Engineer: The target is a DUF6471 domain-containing protein from Burkholderiales: MNPRQFYEARAKSIVKEVRETKDISYKELARRLEATGVTVDVQVLINRINQGKFSFAFALQLLAVMGVEHLEIPQQQAPLKAPGAKKLAR

The starting nanobody, numbered sequentially along its chain, is: ELQLVESGGGLVQAGGSLTVSCAASGFTIGGSTMHWSRQAPGKERELVATIVLGTVISYADTVKGRFTISRDNAKNTLYLQMNSLKPEDTAMYYCARREPGEYGKYYWGQGTQVTVSG

Backbone model:
């Protein structure tokens, strides 16, 4: 995966997993964005997030309205096996 | 085999502090999405603190400024430092690991009881 593809995928995953972990619907996310003065169509919002090519400014807005307080910048690194590399059990 | 084992719960006086731990095995916590949740008697389970993909931290409003989520990658252990404890923080505290690719699916530990007396 080239560096651009890596960071696009990480940005998408961060936004999607924050939303899912906090159980925020796309309708509620749109409502929160609109409360900050940003006009948002829900379907357009869904499409922008799923494409993963949104601006850093937009990513910051999303994380802010979802209550994120800390972001550690991900780094693309050479692959290493994780300690205890077992298949995840359900 | 994936395991999450919470420990460190107990009885503490209001205003006191306590750290609960979650030892993980079967996966590496460093890049994982994990959280602490709690459930008090007669109430729904509520999200307390999260680390998303090892990079993004957030807290419930009810614990902001008092609780700190952290991890030790060398020990593969997740922590929740709880300060300025109140009786309303009394609950069973669970750590959880998000199952990749499955919305709303988590692997849960058995929990550790925290009781705050006035």
């Amino acid at each position: 995966m080239n560096p651009r593809q890596f960071y696009e995928a990480r940005a998408k995953s961060i936004v999607k997993e924050v939303r899912e972990t906090k159980d925020i619907s796309y309708k509620e996310l749109a409502r929160r964005l609109e409360a900050t003065g940003v006009t948002v169509d829900v379907q357009v919002l869904i499409n922008r997030i799923n494409q993963g090519k949104f601006s850093f400014a937009f990513a910051l807005q999303l994380l802010a309205v979802m209550g994120v307080e800390h972001l550690e910048i991900p780094q693309q690194q050479a692959p290493l096996k994780a300690p205890g590399a077992k298949k995840l059990a359900r | 085999e994936l395991q999450l084992v919470e420990s460190g719960g107990g009885l503490v006086q209001a205003g006191g502090s306590l750290t609960v731990s979650c030892a993980a095995s079967g996966f590496t916590i460093g890049g994982s999405t994990m959280h602490w949740s709690r459930q008090a008697p007669g109430k729904e389970r509520e999200l307390v603190a999260t680390i998303v993909l090892g990079t993004v931290i957030s807290y419930a409003d009810t614990v902001k400024g008092r609780f700190t989520i952290s991890r030790d990658n060398a020990k593969n252990t997740l922590y929740l430092q709880m300060n300025s404890l109140k009786p309303e923080d009394t609950a069973m505290y669970y750590c959880a690991r998000r199952e990749p690719g499955e919305y709303g699916k988590y692997y849960w530990g058995q929990g550790t009881q925290v009781t705050v007396s006035g």

Analyst: Every structure and binding outcome here is a model's prediction, not a measurement.

Engineer: L53N and V56A in the binder's CDR2: keep or toss?

Analyst: Keep; predicted binding improves, and this mutant becomes the baseline. The starting design has no reliable placement on the target. Now N53 hydrogen-bonds to target R10, S13 and E17 and rests against I14, while A56 meets target V68. Asparagine plausibly suits that largely polar helix surface, though the two changes aren't separated here.

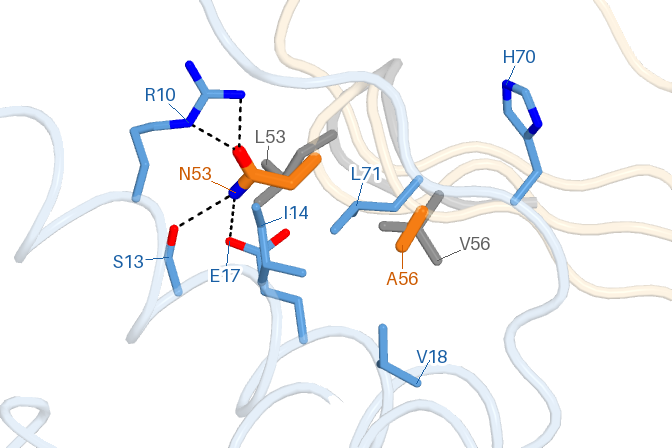
L53N and V56A, with old side chains gray, new ones orange, and target residues including R10, S13 and E17 blue. In every panel, a dashed line is a polar contact in that particular model; the description keeps to bonds found in a majority of the models.

Engineer: Is T33Q with I57Q a downgrade from that baseline?

Analyst: Yes, a large predicted downgrade. In the baseline, T33 in CDR1 hydrogen-bonds to target E17, and I57 pairs backbones with target strand residues E69 and H70 while leaning on H70. The mutant has no dependable pose, so I can't say which change does the damage.

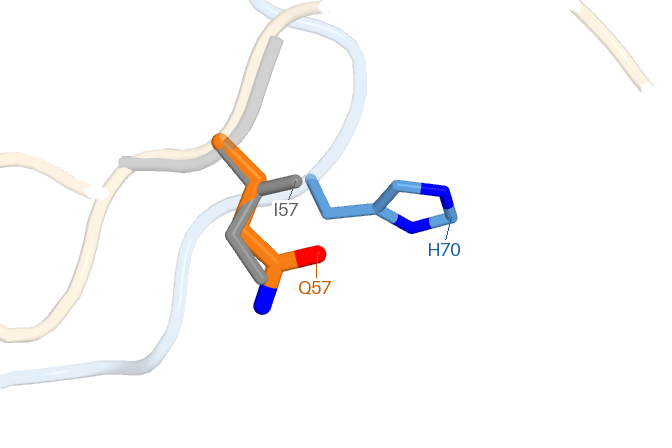
I57Q beside target H70.

Engineer: What do T55N and Y59V do to binding strength?

Analyst: Predicted strength falls sharply. T55 bonds to the backbone of target E72 and lies against E72 and P74, whereas Y59 only grazes target E69. The mutant can't be placed reliably, leaving the cause open.

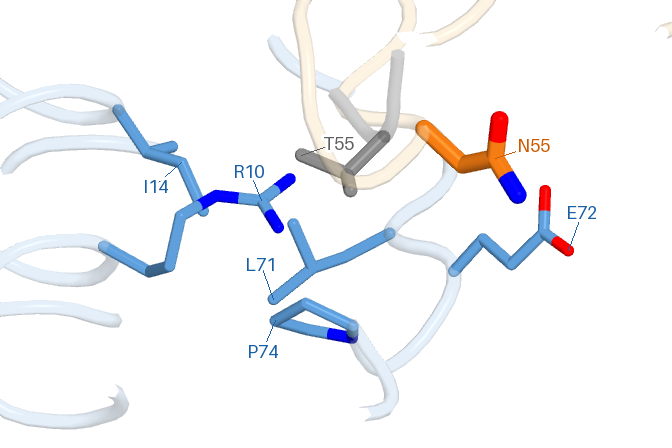
T55N laid onto the baseline pose, near target I14, E72 and P74.

Engineer: V52I with R98S: keep or toss?

Analyst: Toss; modelled binding worsens, and the pose becomes uncertain. V52 nestles against target E17, V18 and T21, and R98 in CDR3 forms salt bridges with target E17 and E20. Serine gives up that charge, and isoleucine may crowd the helix.

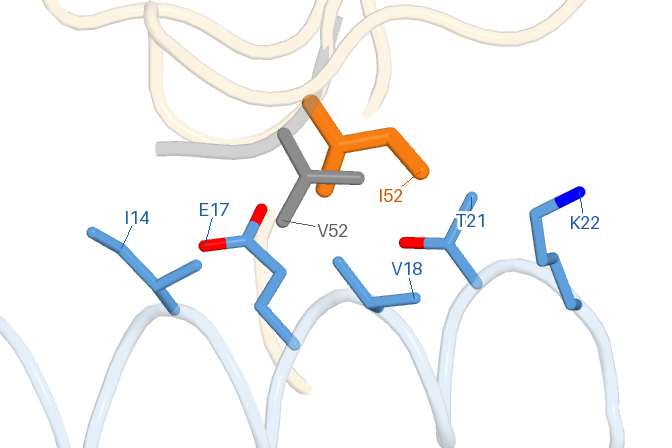
V52I facing target E17, V18 and T21.

Engineer: Should N53D, A56G and I57F count as a downgrade?

Analyst: Yes, a severe one in the prediction, with no convincing pose. Aspartate would put a negative charge where N53 bonds to target E17, and glycine removes the methyl touching target V68. Either could hurt, as could the larger ring beside target H70.

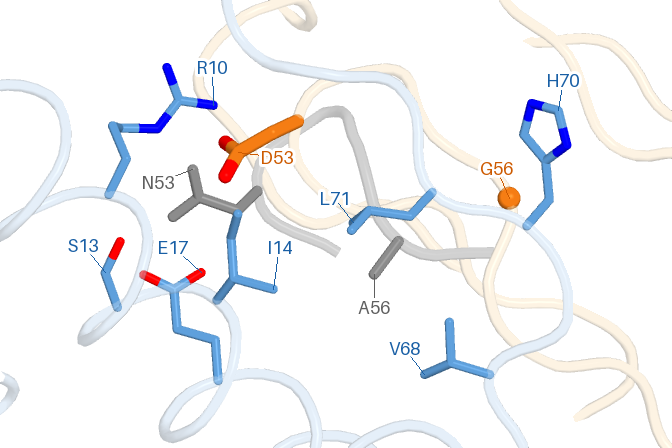
N53D and A56G laid onto the baseline pose, near target R10, E17 and V68.

Engineer: How do A56L, I57Y and R98F affect binding?

Analyst: It is expected to weaken greatly, and no clear pose emerges. Bulkier side chains replace those against target V68 and H70, while phenylalanine can't form salt bridges with target E17 and E20. Both crowding and lost charge are plausible causes.

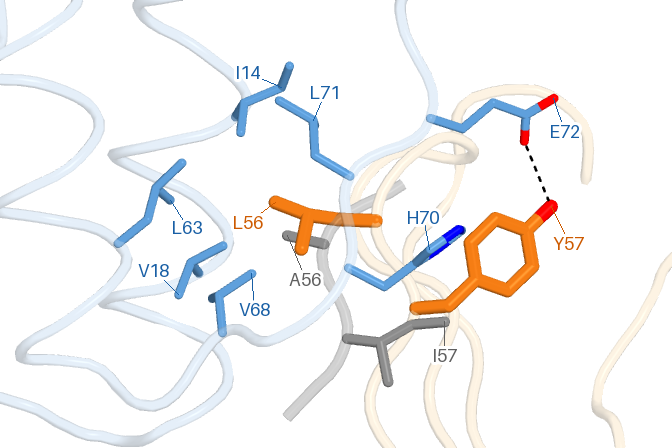
A56L and I57Y near target V18, V68 and H70.

Engineer: T55V alone: keep or toss?

Analyst: Keep; computed binding improves, making this the baseline. V55 retains the backbone bond and packing with target E72, and now touches target I14 and L71 instead of P74. Replacing threonine's hydroxyl with a methyl probably suits those hydrophobic neighbours without adding much bulk.

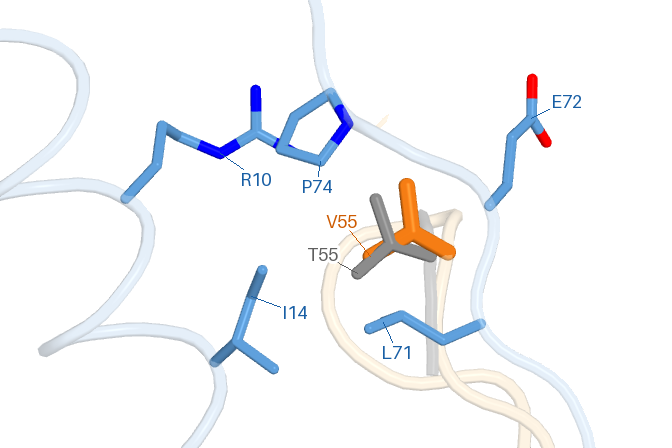
T55V among target I14, L71, E72 and P74.

Engineer: Is the mutant with I57V, R98F and Y106I a step down?

Analyst: Yes, a predicted step down. V57 preserves isoleucine's strand contacts. F98 still touches target E20 but loses the salt bridges, and I106 gives up tyrosine's faint contact with target E20 and T21. Binder Y103 and G104 also let go of target E20. Despite new packing by binder T33 and P100, the losses suggest the trouble lies in CDR3.

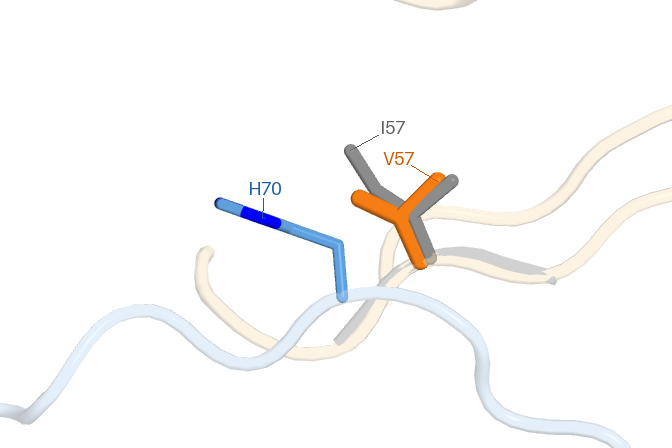
I57V against target H70.

Engineer: What is the impact of N53Y with A56K?

Analyst: Modelled binding drops steeply, with no trustworthy placement. Tyrosine probably can't reproduce asparagine's compact bonding to target R10, S13 and E17, and lysine brings length and charge where alanine meets target V68.

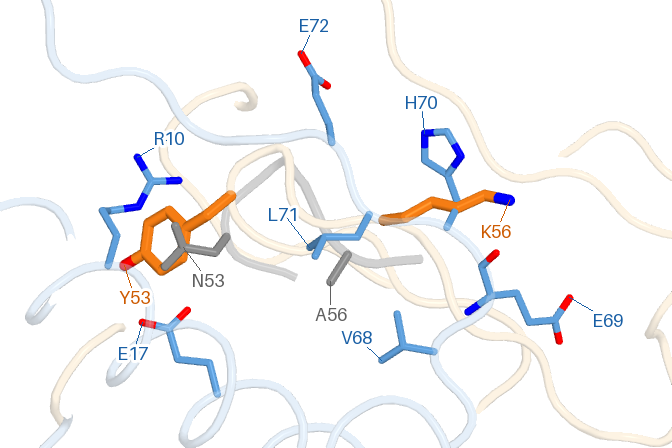
N53Y and A56K laid onto the baseline pose, near target R10, E17 and V68.

Engineer: G31E, T33S and Y106R: keep or toss?

Analyst: Keep; predicted binding improves greatly, and all three join the baseline. In CDR1, E31 forms a salt bridge with target R10 where glycine had no steady contact, and S33 preserves the hydrogen bond to target E17. In CDR3, R106 replaces a glancing contact with a salt bridge to target D23 and a bond to the backbone of target T21.

Binder E102 also pairs with target R19, and binder P100 and G101 engage the helix, although R98 releases target E17. Complementary charges likely help, but no single change can take the credit.

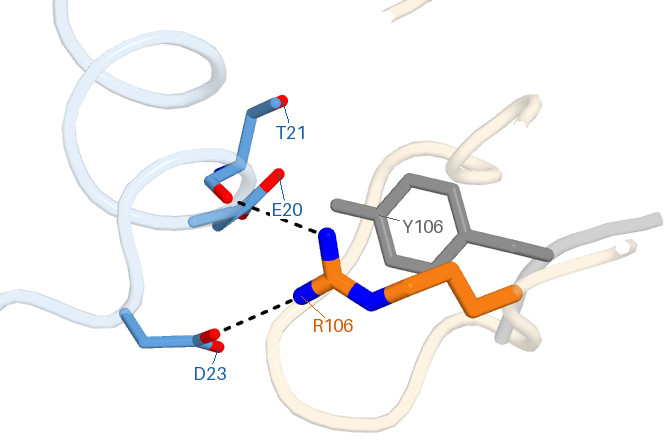
Y106R near target E20, T21 and D23.

Engineer: Would E31D, N53L and V55T be a downgrade?

Analyst: Yes, the prediction is a downgrade. D31 loses target R10, perhaps because aspartate is too short. L53 keeps the backbone bond to target R10 but trades its side-chain hydrogen bonds for packing. T55 retains valine's contacts and even adds a bond to target E72, yet threonine already trails valine in the direct comparison, so all three changes may contribute.

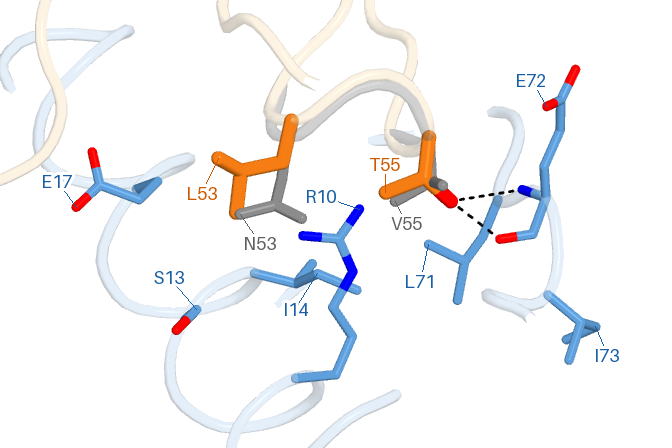
V55T and N53L near target S13, I14, E17 and E72.

Engineer: How does binding respond to E31D with V55G?

Analyst: Computed strength decreases. Again D31 misses the salt bridge to target R10. G55 keeps the backbone bond with target E72 but has no side chain to set against target I14 and L71.

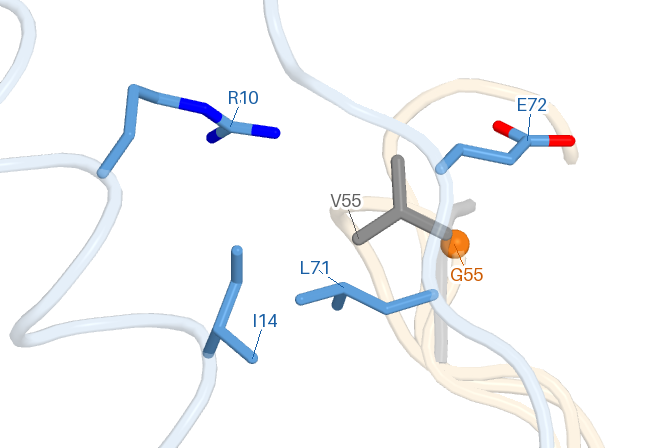
V55G beside target I14, L71 and E72.

Engineer: S33K, G54S and E102D: keep or toss?

Analyst: Toss; predicted binding is far worse, and the pose is unresolved. In the baseline, S33 bonds to target E17, G54 brushes target E72, and E102 pairs with target R19. Lysine might seem a good partner for target E17, but it may not fit, and the other changes cloud the answer.

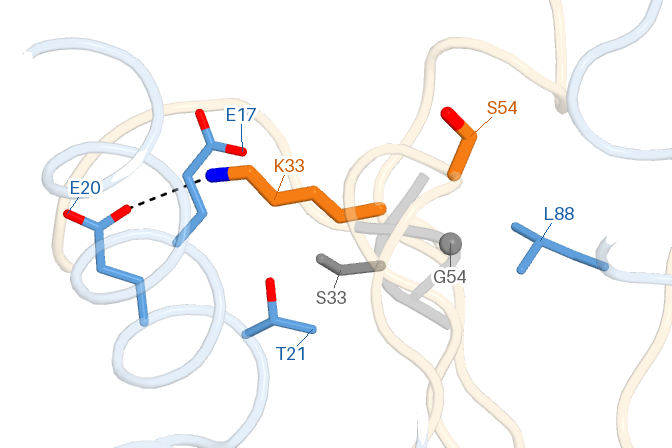
S33K and G54S with target E17, E20 and T21.

Engineer: Is combining V55G, I57F and R106Y a step backward?

Analyst: Yes, a large one as modelled. Backbone pairing survives, and F57 adds contact with target E72. But G55 sheds valine's packing, Y106 loses the links to target D23 and the T21 backbone, and binder E31 parts from target R10. Strand pairing alone seems unable to compensate.

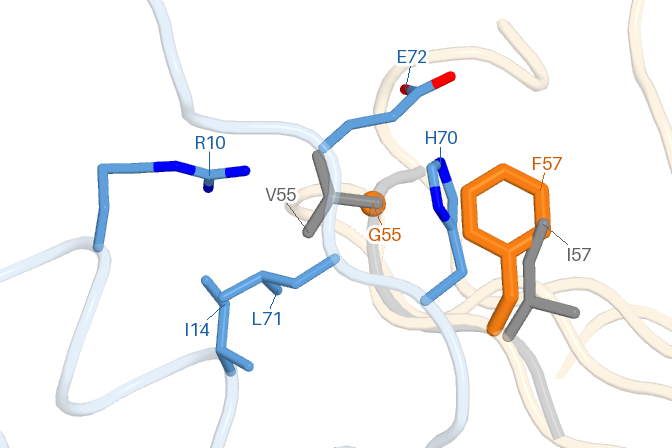
I57F and V55G near target I14, H70, L71 and E72.

Engineer: What happens to binding with N53L, V55G and I57F?

Analyst: It is predicted to weaken. L53 loses the side-chain hydrogen bonds to the helix, and G55 the hydrophobic packing. Binder E31 and A56 also disengage from target R10 and V68, respectively. F57's added contact with target E72 apparently doesn't make up for this.

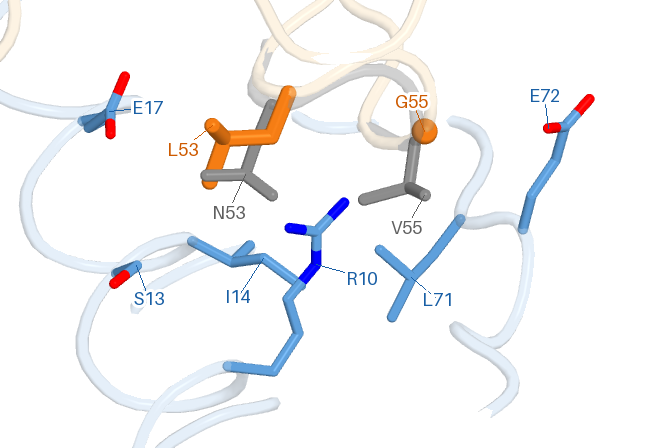
N53L and V55G near target R10, S13, I14 and E17.

Engineer: T50V with V55Y: keep or toss?

Analyst: Toss; expected binding is much poorer. V50 settles against target T21, which threonine only skims. Y55 reaches target R10 and P74 but leaves L71, and binder N53 loses its backbone bond to target R10. The ring may be too big for valine's place, though its effect isn't isolated.

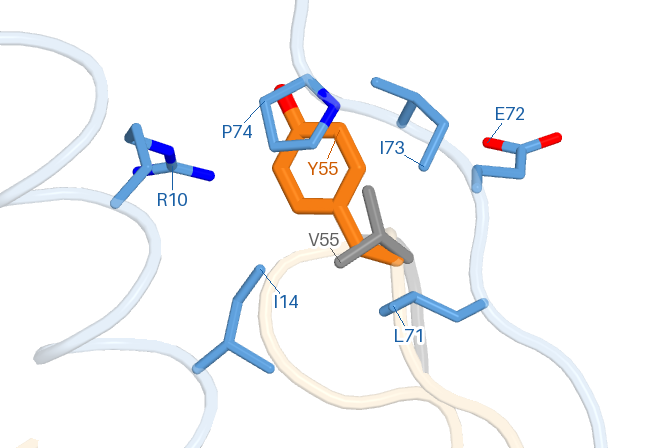
V55Y among target R10, I14, L71 and P74.

Engineer: Do E31T, A56G and S58A amount to a downgrade?

Analyst: Yes, a large predicted downgrade, and the model finds no reliable pose. In the baseline, E31 pairs with target R10, A56 touches target V68, and S58 hydrogen-bonds to target K22. The changes remove a charge, a methyl and a hydroxyl, respectively, and any of those losses could matter.

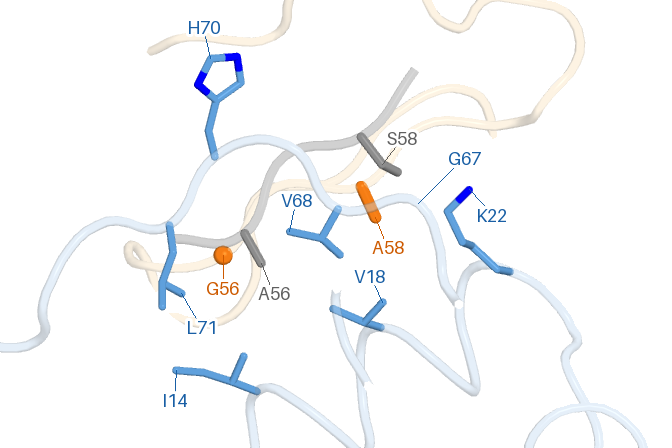
S58A and A56G near target V18, K22 and V68.

Engineer: What does A56V by itself do to binding strength?

Analyst: Predicted strength decreases greatly. Valine keeps alanine's contact with target V68 and adds target V18, while binder R98 and R106 gain bonds to the backbone of target E20. Those contacts don't explain the decline. My inference is that a branched side chain strains a tight space between the target's helix and strand.

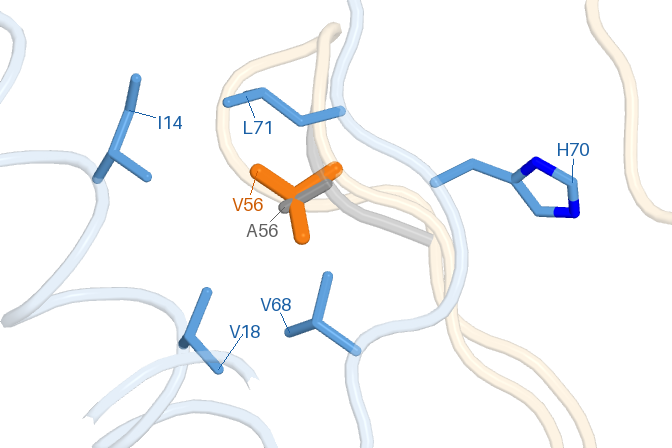
A56V among target V18, V68, H70 and L71.

Engineer: Which design comes out best overall?

Analyst: The baseline carrying G31E, T33S, L53N, T55V, V56A and Y106R. Its interface is modelled with confidence, and it is predicted to bind far better than the start. Its sequence is: ELQLVESGGGLVQAGGSLTVSCAASGFTIGESSMHWSRQAPGKERELVATIVNGVAISYADTVKGRFTISRDNAKNTLYLQMNSLKPEDTAMYYCARREPGEYGKRYWGQGTQVTVSG

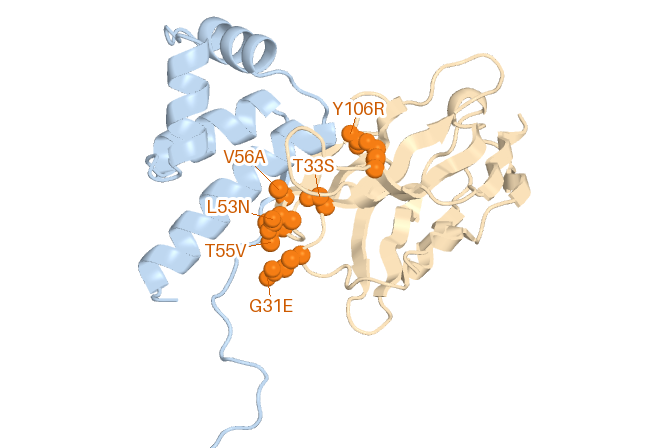
The whole final complex, with the target pale blue, the binder pale orange, and side chains that differ from the start as orange spheres.

Engineer: What does this target want from a binder?

Analyst: The predictions favor a CDR2 that pairs backbones with target E69, H70 and E72 through binder positions 55 and 57, and sets compact side chains against the target. The clearest preferences are valine at 55, against target I14 and L71, and alanine at 56, against target V68. Asparagine at 53 appears to suit target R10, S13 and E17, supported by binder V52 on the helix and small hydroxyl side chains at 33 and 58.

Around that core, they favor complementary charges: binder E31 with target R10, binder R98 with target E20, binder E102 with target R19, and binder R106 with target D23. They disfavor extra bulk at 56, glycine at 55 or 56, a ring at 55, replacing asparagine at 53, and shortening or neutralizing the charged partners, though most of those warnings come from mutants with several changes at once.